Biochemist: This site mixes exposed leucines and phenylalanines with loops rich in charged residues. How does a binder cover the greasy parts without burying a charge unpaired? The target is a Bacillus CMP/dCMP-type deaminase domain-containing protein, and the binder is a nanobody.

Target sequence: MGIILVNKKFYLLDPKGVELKKNSIDFRYNIQTTLSSIHNLRKAERKIYNKGNVAVAQFIFNDFIQTLYSHSQIDYLTDPYLHYAKEDNLFASSCAILRKDKIFTTLELSSKDSLLPYDRYVDTEAKLLEQIRFLADTFKPTKGIVNLFTELHPCTSCKNVIDQFEKRYNGNITLNLFHEK

Starting nanobody: QVQLQESGGGLVQAGGSLTLSCAVSGLTFSKYPMGWFRQAPGKEREFVAAISGSGGSTYYTDSVKGRFTISRDNAKNTVFLQMNSLKPEDTAVYYCAALGGLLNYVDPDDRRYRYWGQGTQVTVSS

Modelled complex:
Amino acid sequence: MGIILVNKKFYLLDPKGVELKKNSIDFRYNIQTTLSSIHNLRKAERKIYNKGNVAVAQFIFNDFIQTLYSHSQIDYLTDPYLHYAKEDNLFASSCAILRKDKIFTTLELSSKDSLLPYDRYVDTEAKLLEQIRFLADTFKPTKGIVNLFTELHPCTSCKNVIDQFEKRYNGNITLNLFHEK
Amino acid sequence: QVQLQESGGGLVQAGGSLTLSCAVSGLTFSKYPMGWFRQAPGKEREFVAAISGSGGSTYYTDSVKGRFTISRDNAKNTVFLQMNSLKPEDTAVYYCAALGGLLNYVDPDDRRYRYWGQGTQVTVSS
């Protein structure tokens, strides 16, 4: 295993972390309000989104700035939140979902909520970094920053994805990791 | 209601040309990157070309670079695929699609496309 430098920060000690935490709260609220107005959606189906992880990534490629969102239960455009979101829903339009062209290696790990190991390519950090990797490879910025906030501490698989992302760009893109816990 | 309607498909001899059109309604068209995809019988749907909302950025799969050109007319809410030097392996149903999101970038991943047309058949005879 290589050693890769990642700027790890507790979110309360950095204004960017506080900003991204607020963005994560706004994202969860937007999911809740979007789904609460849907008459044929069961209460249990809405409650899934109150759990799981949310991650938020702001990327800055040269002078272009964009914020992306990810929820552990949102993988496809057909998932309820994205399916029912209106055209002008900025959170839904910025939601990173599973990509067919993924390149980062993930691990099969169990979790507190699942005793059976599962491939962690579905984790919020993995989805965000695959989307950002595609954009970085497409636009080829000369200088980049990724500010990644996650509600839950990244598992070993997500740490490996973060390491692969940093190694791929050889210091041209700096990753700052902010976490709540 | 969002509608995407392809036209311009048909039968053409190898080496020939076709222009596909896709009329889009029910969207703020200039805000949506657009893509063309194709699916031959027995094969997975594959990316062909994409264009950003403004038209400033384009992206092509390798097998069509230099032969196909994607363009758009935001005043007419229409995206086009000019196909030149057609080959039998270009035979497929061609679909236009609108990217889900406000990101002004092109994307070959069909999972990112929220709205899809019905498709138009292109057949290239040898």

Structural biologist: We can compare replacements, each made on the best design so far, the working design. All structures and binding outcomes here are computed, and none has been measured. Numbering runs sequentially along each chain, with no antibody scheme.

Biochemist: Take Gly100Phe+Leu102Thr, in the binder's CDR3 loop. Gly100 grazes target Ser93, and Leu102 rests on target Leu90. What happens to complex formation?

Structural biologist: It is predicted to be strongly favoured, and this becomes the working design. Phe100 lies against target Leu77, Ala92 and Ser93. Thr102 hydrogen-bonds to Ser94 and, backbone to backbone, to Ser93. Both the added nonpolar cover and the polar pairing could contribute.

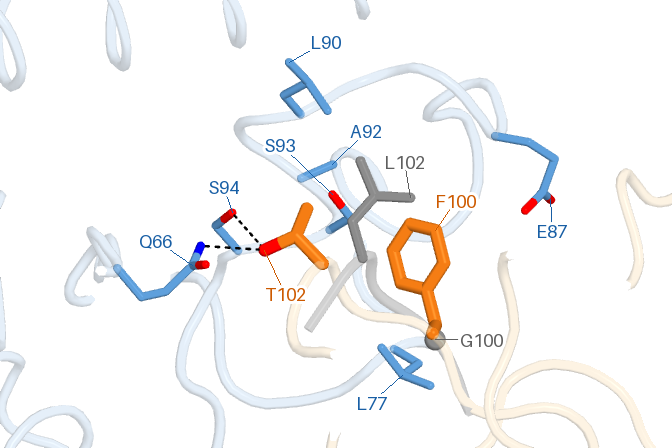
Gly100Phe+Leu102Thr near target Leu77, Ala92, Ser93 and Ser94, with old side chains gray, new ones orange and target residues blue. Here and below, any dashes link polar atoms that lie close in one sampled model; the discussion ignores those that don't recur across predictions.

Biochemist: Is Tyr105Gly+Arg111Lys+Tyr115Phe a gain or a loss? In CDR3, Tyr105 covers target Leu135 and Phe139, Arg111 touches Lys100, and Tyr115 brushes Glu87.

Structural biologist: A large predicted loss. Lys111 still touches target Lys100, but Gly105 and Phe115 make no lasting contact. I suspect the removal of the ring at 105, which uncovers a hydrophobic patch on a target helix.

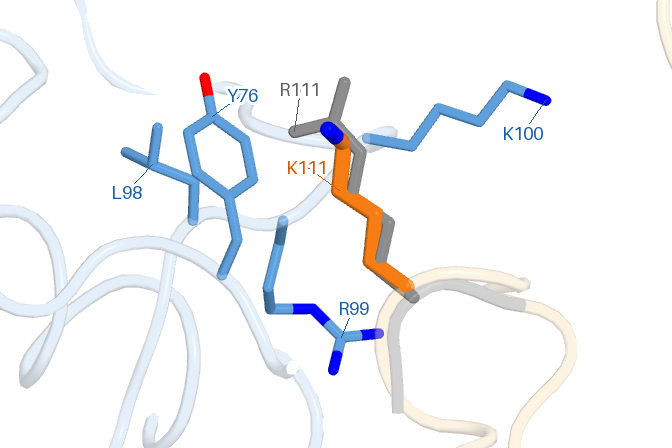
Arg111Lys beside target Leu98, Arg99 and Lys100.

Biochemist: Would Gly101Asn+Val106Pro+Arg112Gln outcompete the working design? Gly101 and Val106 skim target Ser93 and Phe134, respectively. Arg112 touches target Ile97 and hydrogen-bonds to the Cys95 backbone.

Structural biologist: Plausibly yes, by the prediction, so all three are carried forward. Asn101 and Pro106 remain marginal contacts, while Gln112 keeps Ile97 and bonds to the target's Leu98 backbone instead. A neutral amide may suit a spot near target Arg99 and Lys100, and proline may stiffen the loop.

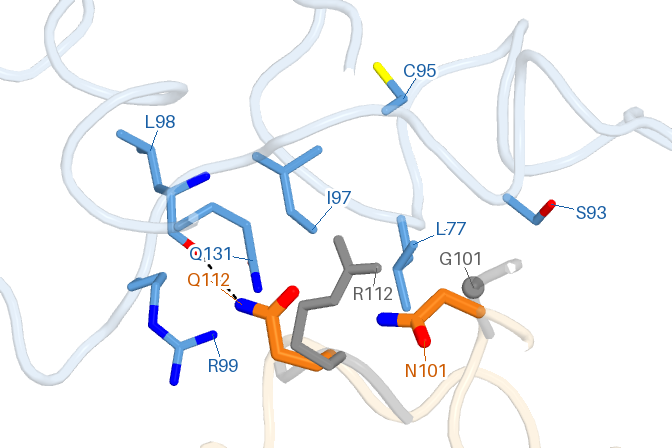
Arg112Gln and Gly101Asn with target Ser93, Cys95, Ile97 and Leu98.

Biochemist: How does Leu27Thr+Thr28Met+Tyr113Lys affect complex formation? In CDR1, Leu27 grazes target Glu87 and Thr28 currently has no stable partner. Tyr113, in CDR3, just reaches target Leu77.

Structural biologist: It is predicted to be strongly disfavoured, and the nanobody docks differently. Met28 meets target Glu87 and Asp88, Thr27 stays marginal, and Lys113 has no partner. The old contacts are too slight to explain this.

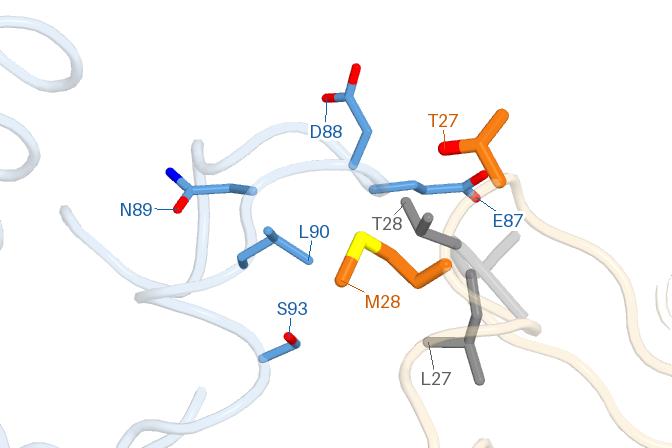
Thr28Met and Leu27Thr near target Glu87 and Asp88, with the old binder laid onto the new pose.

Biochemist: Gain or loss for Asn101Asp+Tyr113Leu? The old residues only skim target Ser93 and Leu77, respectively.

Structural biologist: A large computed loss, with no reliable docking arrangement from which to read contacts. Tyr113 might support the loop's shape, or the new charge at 101 might be unwelcome.

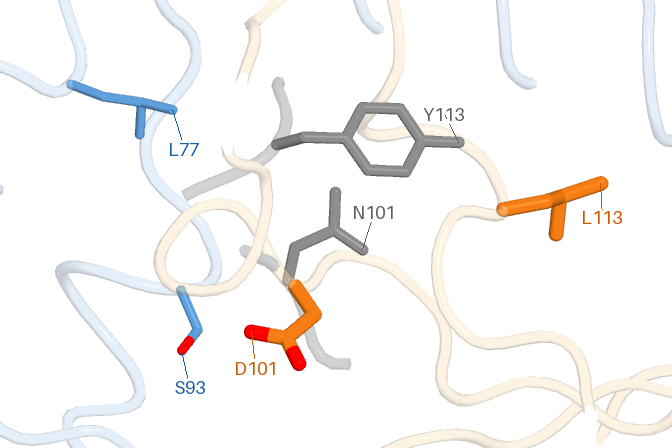
Asn101Asp and Tyr113Leu with target Leu77 and Ser93.

Biochemist: Would Phe100Leu+Arg111Ala+Gln112Asn beat the working design? Phe100 covers target Leu77, Ala92 and Ser93, Arg111 touches Lys100, and Gln112 holds Ile97 and the Leu98 backbone.

Structural biologist: No, it is predicted to lose heavily. Leu100 touches target Leu77 and Ile97 but leaves Ala92 and Ser93. Ala111 still meets Lys100, while Asn112 loses the backbone bond. The smaller side chains probably fill the site less well.

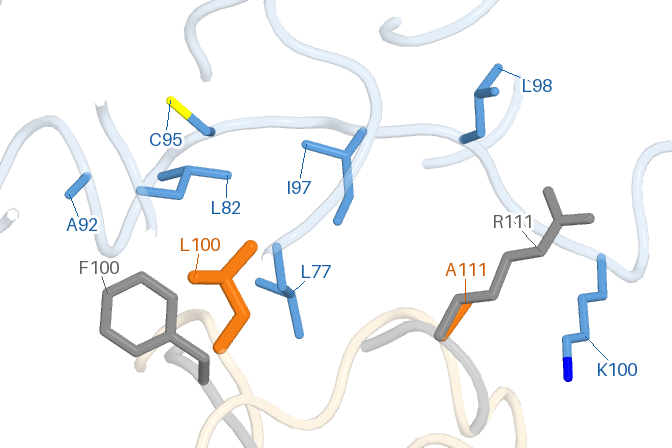
Phe100Leu and Arg111Ala among target Leu77, Ala92, Ile97 and Lys100.

Biochemist: And complex formation with Phe100Gln+Arg111Glu, starting from those same contacts at 100 and 111?

Structural biologist: It is predicted to be disfavoured. Gln100 keeps target Leu77 and hydrogen-bonds to the Ala92 backbone. Glu111 touches target Lys100 without forming a salt bridge. An amide may be a poor substitute for a ring on this largely nonpolar surface.

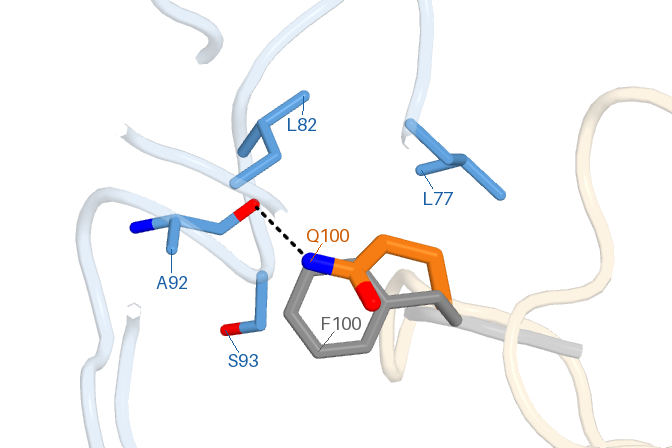
Phe100Gln with target Leu77, Ala92 and Ser93.

Biochemist: Is Thr102Glu+Arg111Leu+Arg114Lys a gain or a loss? Thr102 now only brushes target Ser93, Arg111 touches Lys100, and Arg114 bonds to the backbone of Leu82, His83 and Ala85.

Structural biologist: A predicted gain, giving a new working design. Glu102 hydrogen-bonds to target Ser93 through backbone and side chain. Leu111 nestles against target Tyr76, Leu98, Arg99 and Lys100. Lys114 keeps the backbone bonds and also leans on His83. Leucine plausibly helps by adding nonpolar contact and removing a positive charge beside basic residues, though its share isn't isolated.

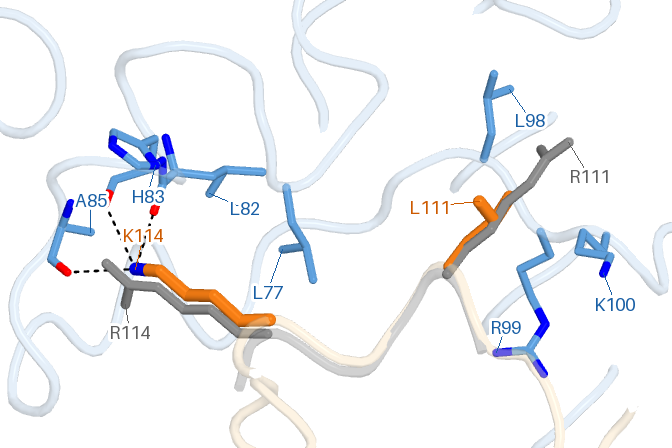
Arg114Lys and Arg111Leu with target Leu82, His83, Ala85, Leu98 and Lys100.

Biochemist: Would Asn101Ala+Asp110Pro outcompete that? Asn101 skims target Ser93, and Asp110 forms a salt bridge with target Lys100.

Structural biologist: Plausibly not; they look evenly matched in the prediction, so the working design stays. Ala101 remains marginal. Pro110 touches target Lys100 without the bridge, but the binder's framework Glu44 now pairs with that lysine, perhaps compensating.

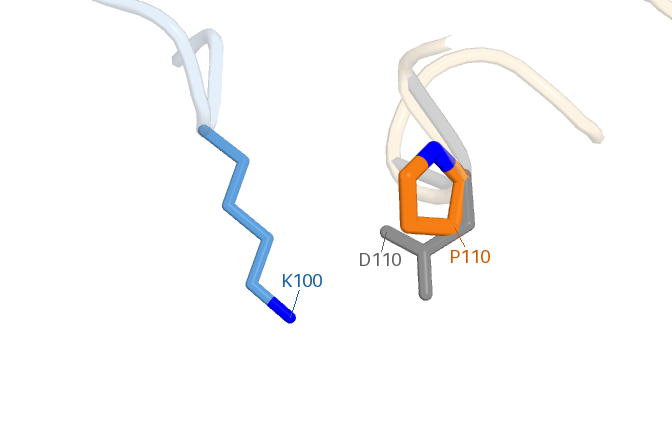
Asp110Pro beside target Lys100.

Biochemist: What does Tyr32His+Tyr113Trp do to complex formation? Tyr32, in CDR1, touches and hydrogen-bonds to target Glu87, while Tyr113 grazes Leu77.

Structural biologist: It is predicted to be strongly disfavoured. The nanobody shifts, putting His32 against target Tyr121 and Trp113 against Leu116. Losing the Glu87 anchor could be responsible, as could extra bulk at 113.

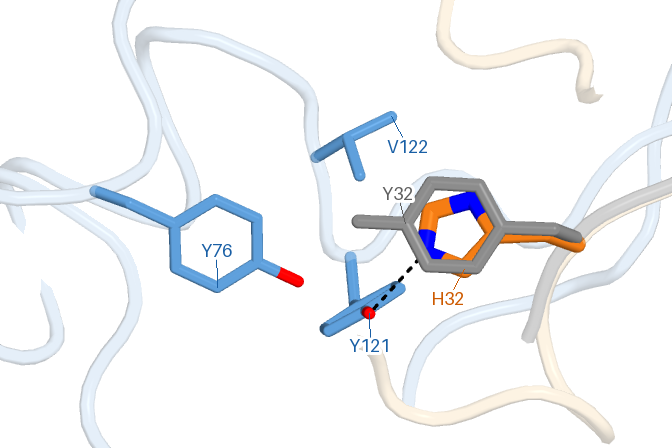
Tyr32His near target Tyr121, with the old binder laid onto the new pose.

Biochemist: Gain or loss for Tyr32Gln+Pro106Thr+Gln112Asn? Tyr32 holds target Glu87, Pro106 skims Phe134, and Gln112 bonds to the Leu98 backbone.

Structural biologist: A large predicted loss, again in another pose. Gln32 and Asn112 find no stable partners, and Thr106 lands on target Leu115. The shorter side chains may fail to reach the groups that held the earlier arrangement.

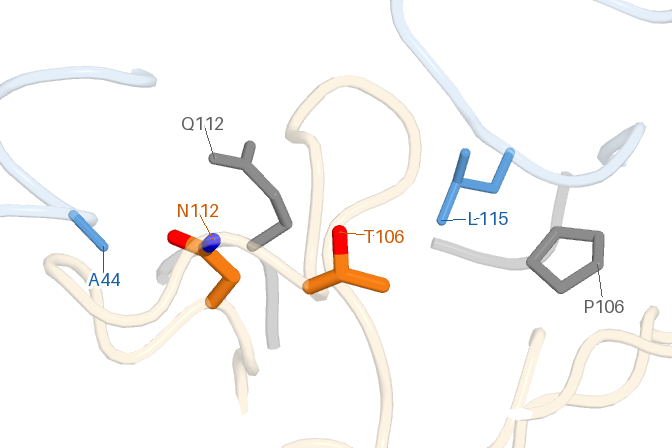
Gln112Asn and Pro106Thr with target Ala44 and Leu115, the old binder laid onto the new pose.

Biochemist: Would Tyr59Phe+Asp107Asn win out? Tyr59, in CDR2, has no regular target contact. Asp107 touches target Phe134 and forms a salt bridge with Arg99.

Structural biologist: No, it is expected to lose by a wide margin. Phe59 makes no lasting contact either, and Asn107 keeps Phe134 but loses the bridge. Since asparagine nearly matches aspartate in shape, the missing charge is the likeliest cause.

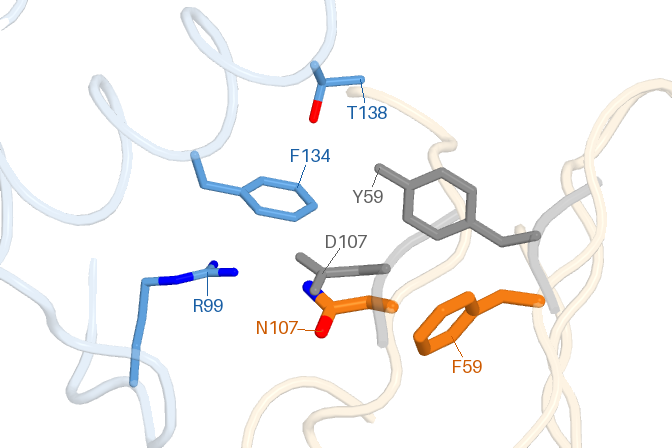
Asp107Asn and Tyr59Phe with target Arg99, Phe134 and Thr138.

Biochemist: How does complex formation respond to Glu102Leu+Leu111Gln+Gln112Tyr? Glu102 bonds to target Ser93 and touches Ser94, Leu111 lies against Tyr76 and Leu98 through Lys100, and Gln112 holds the Leu98 backbone.

Structural biologist: It is predicted to be disfavoured. Leu102 keeps the backbone pairing but cannot hydrogen-bond through its side chain. Gln111 bonds to the target's Leu98 backbone but gives up Tyr76 and Arg99. Tyr112 bonds to target Gln131 and the Ile97 backbone. Those additions apparently fail to repay what is lost.

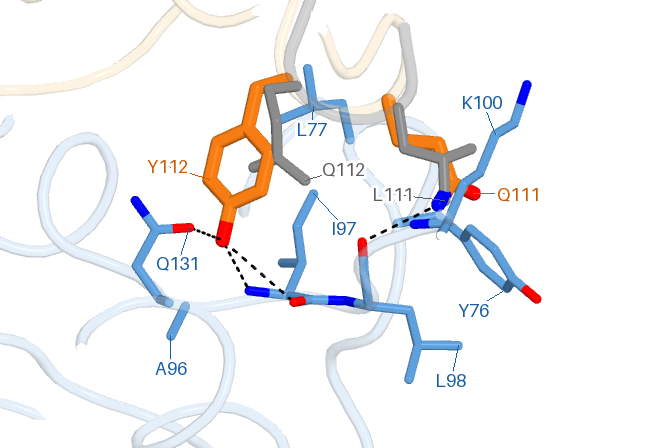
Leu111Gln and Gln112Tyr with target Tyr76, Ile97, Leu98, Lys100 and Gln131.

Biochemist: Is Asn101His+Glu102Thr a gain or a loss? Asn101 brushes target Ser93, and Glu102 has those serine contacts.

Structural biologist: Neither, as modelled, so it isn't kept. His101 stays peripheral. Thr102 retains the backbone pairing with target Ser93, touches Ser94 and hydrogen-bonds to Gln66. This suggests that 102 can be polar without needing a charge.

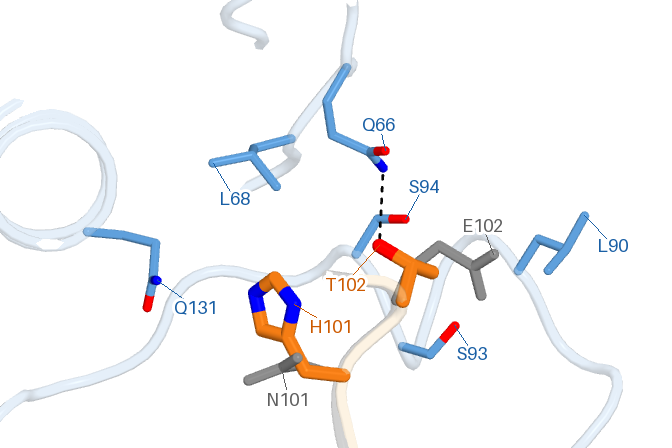
Glu102Thr and Asn101His near target Gln66, Ser93 and Ser94.

Biochemist: Would Phe100Tyr+Asp107Glu+Gln112Tyr outcompete the working design? Phe100 covers target Leu77, Ala92 and Ser93, Asp107 engages Arg99 and Phe134, and Gln112 bonds to the Leu98 backbone.

Structural biologist: No, it is predicted to lose. Tyr100 keeps the ring contacts and adds a bond to the target's Lys86 backbone. Glu107 keeps the salt bridge but leaves Phe134, and Tyr112 again trades Leu98 for Ile97 and Gln131. The larger side chains may fit less neatly, but the contacts don't settle it.

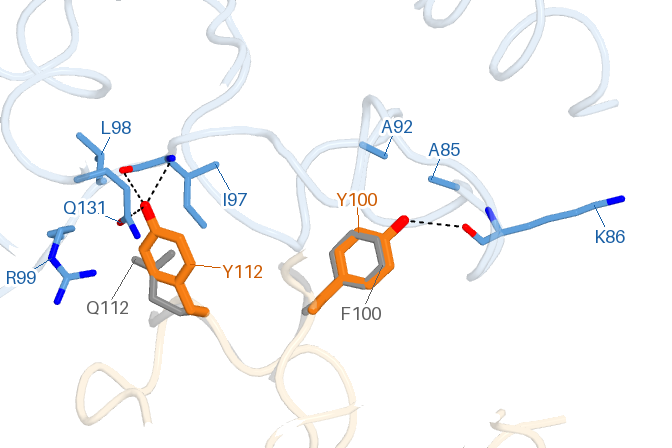
Phe100Tyr and Gln112Tyr with target Lys86, Ala92, Ile97 and Gln131.

Biochemist: Which candidate is best overall?

Structural biologist: The one carrying Gly100Phe+Gly101Asn+Leu102Glu+Val106Pro+Arg111Leu+Arg112Gln+Arg114Lys relative to the start. It is predicted to bind far better, with a confidently modelled interface.

Its sequence: QVQLQESGGGLVQAGGSLTLSCAVSGLTFSKYPMGWFRQAPGKEREFVAAISGSGGSTYYTDSVKGRFTISRDNAKNTVFLQMNSLKPEDTAVYYCAALFNELNYPDPDDLQYKYWGQGTQVTVSS

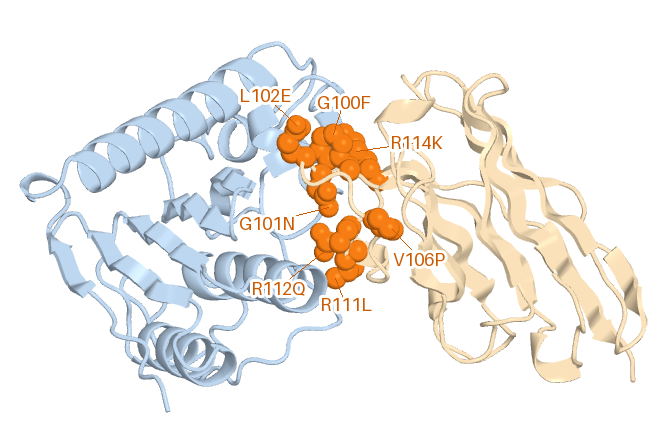
The whole final complex, target pale blue and binder pale orange, with side chains that differ from the start as orange spheres.

Biochemist: So what does this target want from a binder?

Structural biologist: The predictions favour a CDR3 that combines nonpolar cover with well-placed polar groups, though the replacements came in sets and individual roles are inferred. For cover, they favour Phe100 over target Leu77 and Ala92, Leu111 against Tyr76 and Leu98, and the retained Leu103 and Tyr105 on the helix bearing Leu135 and Phe139.

For polar pairing, they favour a short acid at 107 facing target Arg99, glutamate or threonine at 102 beside Ser93, Gln112 reaching the Leu98 backbone, and a basic residue at 114 against the backbone around His83. In CDR1, Thr28 and Tyr32 hold target Glu87.

Binder positions 101 and 110 appear to allow some variation. The predictions argue against shrinking the rings at 100 and 105, neutralising Asp107, shortening or enlarging Gln112, and replacing Tyr32 or Tyr113. Tyr113 hardly contacts the target, yet every candidate that changes it is predicted to bind far worse.